# A nanobody against a Nudix hydrolase domain

The target is a Nudix hydrolase domain-containing protein from Gammaproteobacteria, and the sequence used here may represent just one domain of it.

Target sequence: MTEFSGCKLALILNGKLLVYKRDFSDSIPFSGMYDLPGGGREGEESPVECVLRELEEEFGLQVSEERLSYCEKYALSSGSYGYFYAAKICEEELNMISFGNEGVSWQMMSIHDYLSKTDSIPHLKERIHKYLERAL

The binder is a nanobody (VHH) of 119 residues, with three variable loops, CDR1 to CDR3, on a supporting framework.

Starting sequence: EVQLVESGGGLVQPGGSLRLSCAASGRTSSIDVMGWFRQAPGQEREFVALIILDFNVTDYSDSAKGRFTISRDNAKNTVYLQMNSLKPEDTGVYFCAAKRGIGAPELYWGQGTQVTVSS

Residues are numbered sequentially along each chain, without an antibody numbering scheme. All structures and outcomes described here are computed predictions, and none has been measured.

## The site

The site includes the target's last helix, which carries Tyr131, Leu132, Arg134 and Ala135 and leads into the terminal Leu136. Nearby lie the strand residues Ile12, Ser69, Tyr70 and Lys88, a loop containing Asn14 and Gly15, and the helical residues Ile111 and His112.

In the starting design, the binder's Val33, Phe37 and Leu50 gather around target Leu136. In CDR2, Ile52 lies against the last helix, while Phe55 and Val57 meet target Ile12. CDR3 reaches the end of that helix through Lys99, Ile102 and Gly103. Each variant is compared with the template, the best design so far, which at first is this starting design.

## Ile102Val + Gly103Met

In terms of predicted binding, Ile102Val + Gly103Met is an improvement over the template. Both substitutions lie in CDR3. Valine is one carbon smaller than isoleucine, yet it keeps the contacts with target Tyr70, Tyr131, Arg134 and Ala135. At binder position 103, the main-chain hydrogen bond between glycine and target Arg134 gives way to a methionine resting against target Tyr70.

A flexible, sulfur-containing side chain suits an aromatic ring and may explain the gain, although the effects of the two substitutions cannot be separated. Both pass into the template.

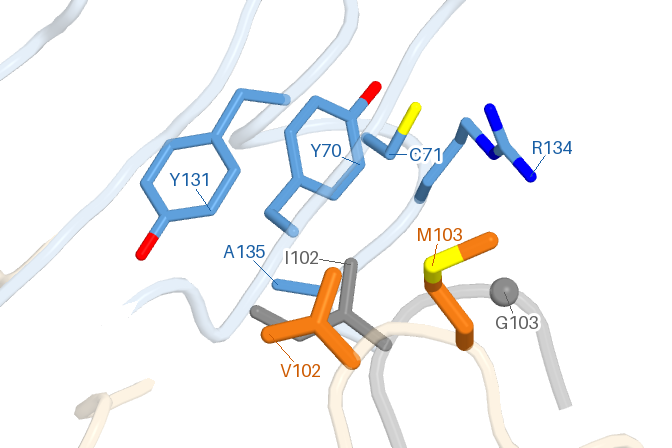
Ile102Val + Gly103Met beside target Tyr70, Tyr131, Arg134 and Ala135, with old side chains in gray, new ones in orange and target residues in blue. Throughout, dashed lines are the polar contacts of just the one model drawn; the text counts only contacts that most of the models share.

## Phe55Tyr

Under Phe55Tyr, the interface is predicted to become neither stronger nor weaker. In CDR2, Phe55 lies against target Ile12, Ala87 and Lys88, and its backbone forms a hydrogen bond with that of target Gly15. Tyrosine retains all of this and adds hydrogen bonds to target Ser69 and the backbone of Lys88.

A hydroxyl must give up bonds to water when it enters an interface, so the new bonds may only repay that cost. The template keeps Phe55.

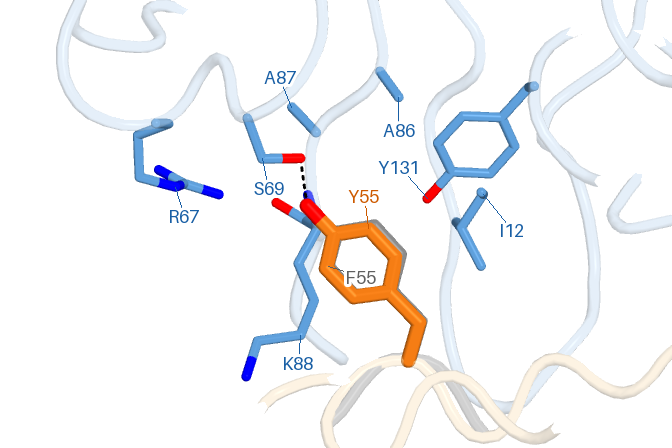
Phe55Tyr among target Ile12, Ser69, Ala87 and Lys88.

## Gly35Ser + Val102Leu

With Gly35Ser + Val102Leu, interaction with the target is expected to be strongly disfavored. In the template, Gly35 of CDR1 grazes target Leu136, and Val102 sits between target Tyr70 and the last helix. The variant cannot be placed reliably on the target, so its contacts are unknown.

Serine may crowd a spot where glycine needs no room, or leucine, which branches farther from the backbone than valine, may fit poorly. Neither is retained.

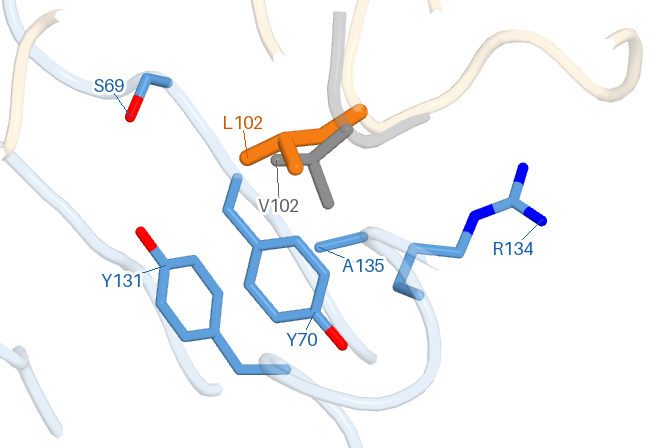
Val102Leu with target Tyr70, Tyr131, Arg134 and Ala135.

## Val33Leu + Phe55Tyr + Val57Leu

Compared with the template, Val33Leu + Phe55Tyr + Val57Leu is predicted to reduce affinity sharply. Before the change, the binder's Val33 in CDR1 touches target Ala135 and Leu136, and its Val57 in CDR2 touches target Ile12 and Ile111. Afterward, no dependable arrangement of the complex emerges.

Because Phe55Tyr alone is neutral, suspicion falls on the leucines, either of which could overfill a space suited to valine. A clash between the enlarged residues 55 and 57 is also possible. The template is unchanged.

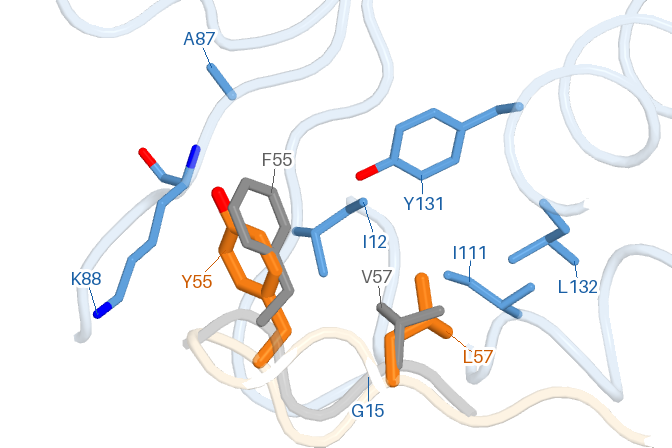
Phe55Tyr and Val57Leu laid onto the template's pose, near target Ile12, Gly15, Lys88 and Ile111.

## Phe55Val + Val102Ile + Met103Gly

Phe55Val + Val102Ile + Met103Gly yields what is modelled as a far looser binder. The variant returns CDR3 to its starting sequence, removing the methionine that meets target Tyr70, and also takes away the CDR2 ring that lies against target Ile12, Ala87 and Lys88.

Its position on the target is uncertain. Undoing the earlier CDR3 gain probably contributes, but this variant cannot show what valine at position 55 does by itself. It is set aside.

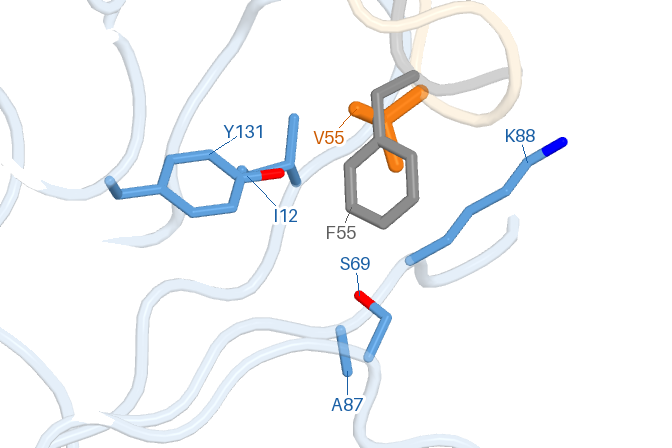
Phe55Val with target Ile12, Ser69, Ala87 and Lys88.

## Gly35Val + Phe55Ile

For computed binding, Gly35Val + Phe55Ile is a large step backward. Valine adds a branched side chain where the binder's glycine lies at the edge of target Leu136, and isoleucine replaces the flat ring beside target Ile12 and Lys88. The resulting complex is too uncertain for its contacts to be read.

Both variants that enlarge Gly35 fare badly, which suggests that space is tight there, although each carries a second substitution. The template stands.

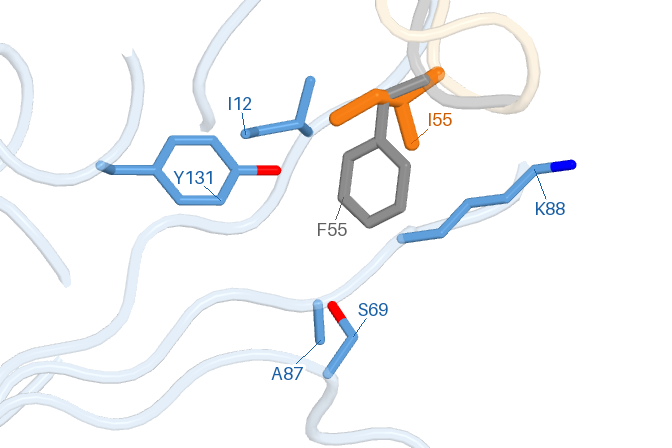
Phe55Ile near target Ile12, Ala87, Lys88 and Tyr131.

## Asp54Ser + Val102Ile

Under Asp54Ser + Val102Ile, the interface is expected to become much weaker. The binder's Asp54, in CDR2, only brushes target Lys88, but serine removes a negative charge that could attract that lysine. Isoleucine adds bulk where Val102 meets target Tyr70 and the last helix, now with methionine as its neighbor in place of glycine.

No trustworthy structure is available to distinguish lost attraction from crowding, and neither substitution is carried forward.

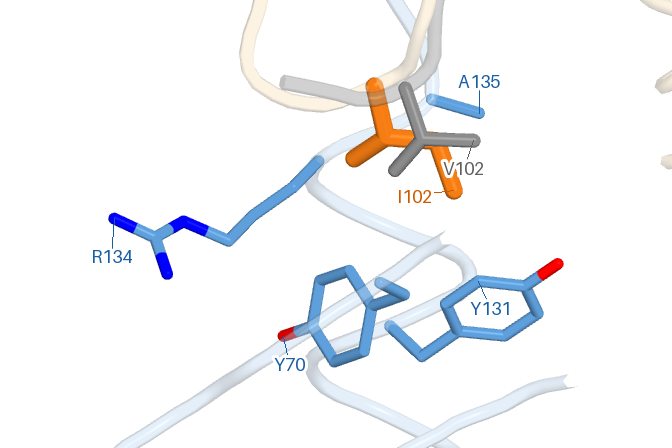
Val102Ile beside target Tyr70, Tyr131, Arg134 and Ala135.

## Phe55Val

With Phe55Val alone, interaction with the target is predicted to be favored. Valine gives up the contact with target Ala87 but still touches Ile12 and Lys88. Its backbone now forms hydrogen bonds with the backbones of both target Asn14 and Gly15, and the binder's Asn56 gains a main-chain bond to Gly15 as well.

The smaller side chain probably lets CDR2 settle against the target loop. The poor result of Phe55Val + Val102Ile + Met103Gly therefore seems to stem from the CDR3 reversions, alone or in combination with this valine. Val55 joins the template.

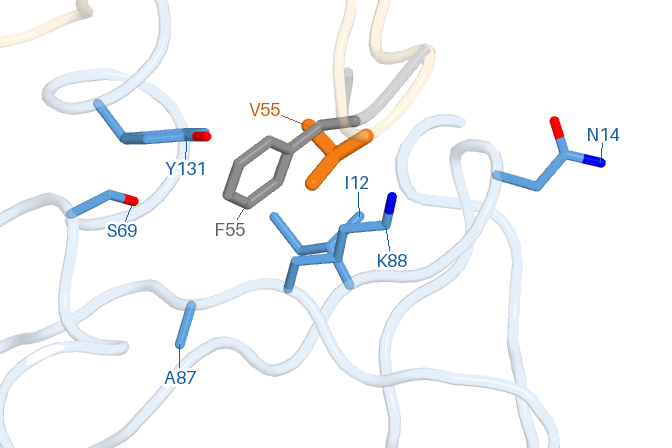
Phe55Val with target Ile12, Asn14, Ala87 and Lys88.

## Met34Phe

Met34Phe is predicted to enhance affinity relative to the template. This CDR1 residue has only glancing contact with target Leu136, whether it is methionine or phenylalanine. Elsewhere, the binder's Leu50 loses its contact with target Ala135.

These contacts do not explain the gain. This position usually faces a nanobody's core, so the ring may steady the neighboring loops from within. Phe34 is carried forward.

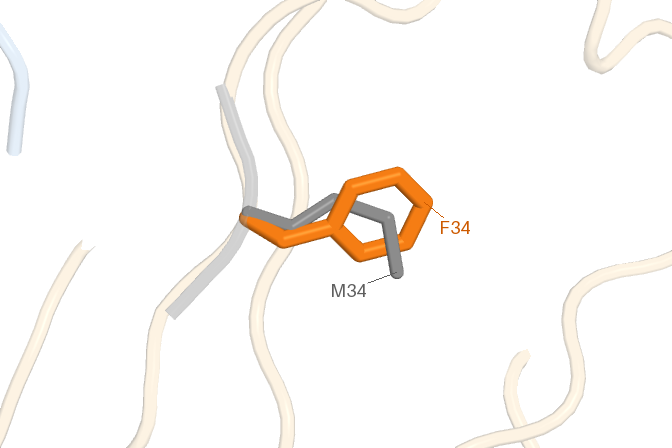
Met34Phe, with no target residue close enough to be drawn.

## Ala104Ser

Ala104Ser yields a binder computed to be about equivalent to the template. Alanine at this CDR3 position makes no lasting contact with the target, and serine only skims target Arg134. The added hydroxyl probably stays mostly in water, where it would contribute little. The template keeps Ala104.

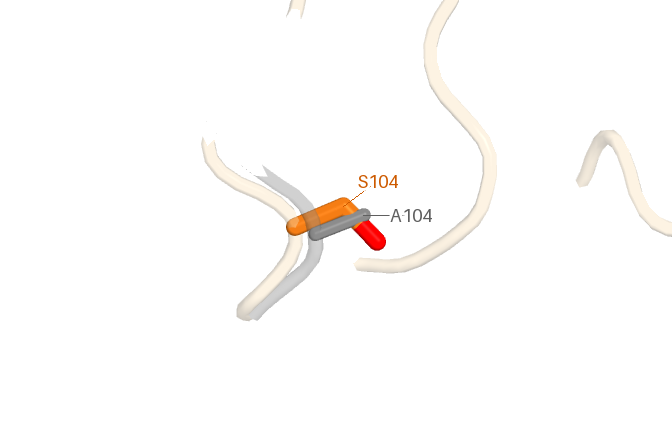
Ala104Ser, with no target residue near enough to appear.

## Pro105Ala

In terms of predicted binding, Pro105Ala is neither a gain nor a loss. Neither residue at this CDR3 position touches the target consistently. Removing the proline ring should loosen the backbone, and the binder's Lys99 picks up a contact with target Leu136, but without evident benefit. The template keeps Pro105.

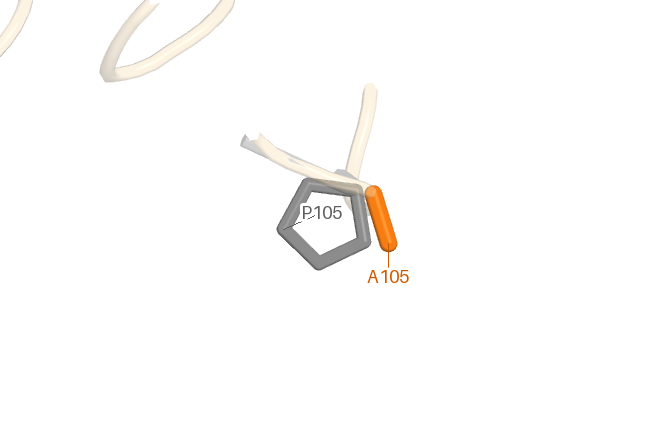
Pro105Ala, with no target residue within drawing distance.

## Ala104Ser + Pro105Ala

Under Ala104Ser + Pro105Ala, the modelled interface stays about as strong as before. The binder's Ser104 again brushes target Arg134, while Ala105 has no steady partner. The backbone of binder Val102 gains a hydrogen bond to Arg134, suggesting a small adjustment of CDR3 that brings little net advantage. The template remains as it is.

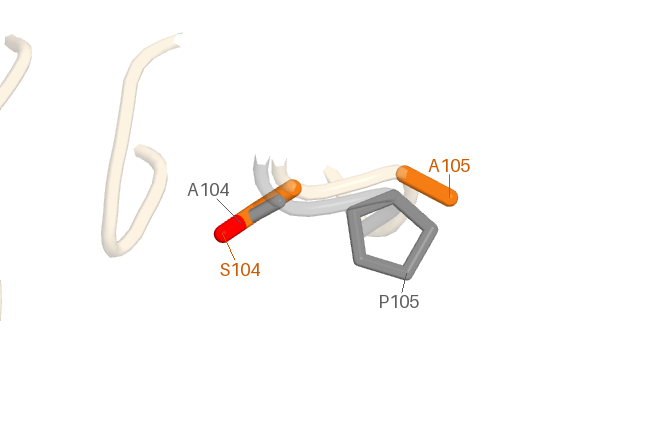
Ala104Ser + Pro105Ala, with no target residue close enough to show.

## Asp32Asn + Ala104Ser + Pro105Ala

With Asp32Asn + Ala104Ser + Pro105Ala, interaction with the target is expected to be favored. Binder position 32, in CDR1, has no persistent target contact before or after, and positions 104 and 105 behave as in the preceding variant. A salt bridge that the template makes between its Asp54 and target Lys88 is lost, so the contacts offer no explanation.

Since the CDR3 pair is neutral by itself, Asp32Asn appears to make the difference, at least alongside that pair. Replacing a charged carboxylate with a neutral amide may alter loop conformation or longer-range electrostatics. All three substitutions enter the template.

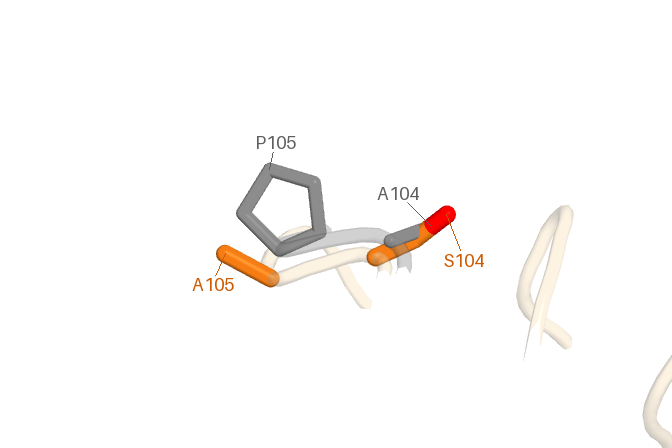
The Ala104Ser and Pro105Ala substitutions of this variant, with no target residue near enough to be drawn.

## Met103Tyr

Met103Tyr is predicted to reduce affinity greatly. In the current template, Met103 of CDR3 rests on target Tyr70, and its backbone forms a hydrogen bond to target Arg134. Tyrosine still meets Tyr70, and it also touches target Cys71 and bonds to that residue's backbone. However, the bond to Arg134 disappears, and the binder's Val102 loses contact with target Tyr131.

The rigid ring may draw CDR3 toward the strand at the expense of more valuable contacts on the helix. Met103 stays.

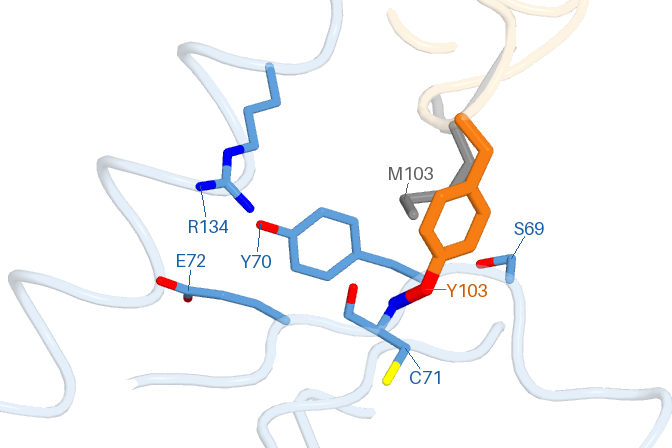
Met103Tyr beside target Tyr70, Cys71 and Arg134.

## Asp59Pro

Asp59Pro yields a binder predicted to be much looser. Asp59, in CDR2, lies against target Leu132, which proline scarcely reaches. The binder's Val33 and Phe37 both lose target Leu136, while its Phe47 gains contact with that leucine and its Leu50 regains target Ala135.

Proline restricts the backbone and lacks an amide hydrogen, so it may distort this part of the binder and shift the seating of the target's terminus. The template keeps Asp59.

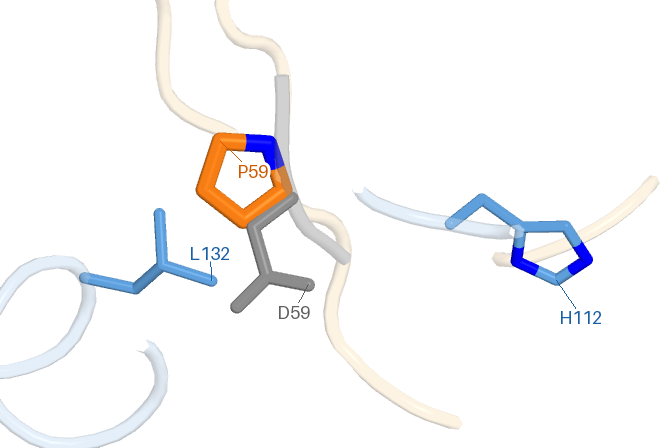
Asp59Pro with target His112 and Leu132.

## The resulting design

The best design overall is Asp32Asn + Met34Phe + Phe55Val + Ile102Val + Gly103Met + Ala104Ser + Pro105Ala. Its predicted binding is far better than that of the starting design, and its interface is modelled with confidence.

Final sequence: EVQLVESGGGLVQPGGSLRLSCAASGRTSSINVFGWFRQAPGQEREFVALIILDVNVTDYSDSAKGRFTISRDNAKNTVYLQMNSLKPEDTGVYFCAAKRGVMSAELYWGQGTQVTVSS

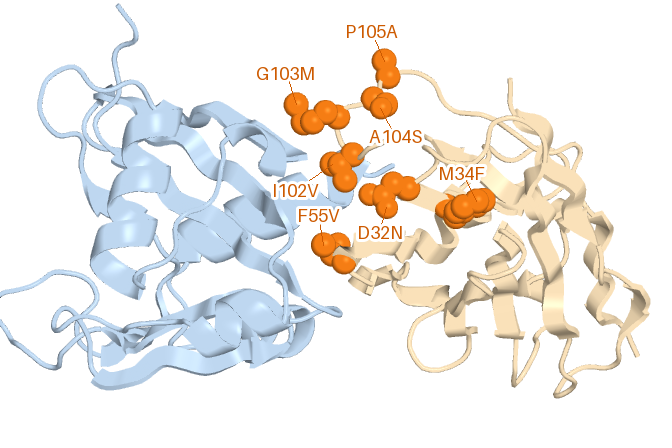
The whole final complex, with the target in pale blue, the binder in pale orange and the side chains that differ from the start as orange spheres.

## What this target wants from a binder

The predictions favor a largely nonpolar surface fitted around the target's last helix and terminal Leu136, supplied by binder Val33, Phe37, Leu50, Ile52 and Val102. In CDR3, they favor the pairing of compact Val102 with flexible Met103 against target Tyr70, while the binder's Lys99 bonds to the backbone of target Arg134 and Ala135.

In CDR2, given that CDR3 pair, they favor a small branched valine at position 55, with the backbone of binder residues 55 and 56 bonded to the target's Asn14–Gly15 loop. Binder Val57, Thr58 and Asp59 extend the interface to target Ile111, His112 and Leu132. Phe34 and, alongside Ser104 and Ala105, Asn32 are also favored in the binder, despite little or no direct contact.

The predictions argue most clearly against tyrosine at binder position 103 and proline at 59. Larger side chains at 33, 35, 57 and 102, and serine at 54, are suspect too, although they appear only in combinations. Extra hydrogen bonds do not by themselves improve predicted binding, and new contacts appear to be a poor trade when they disturb the fit around the target's last helix.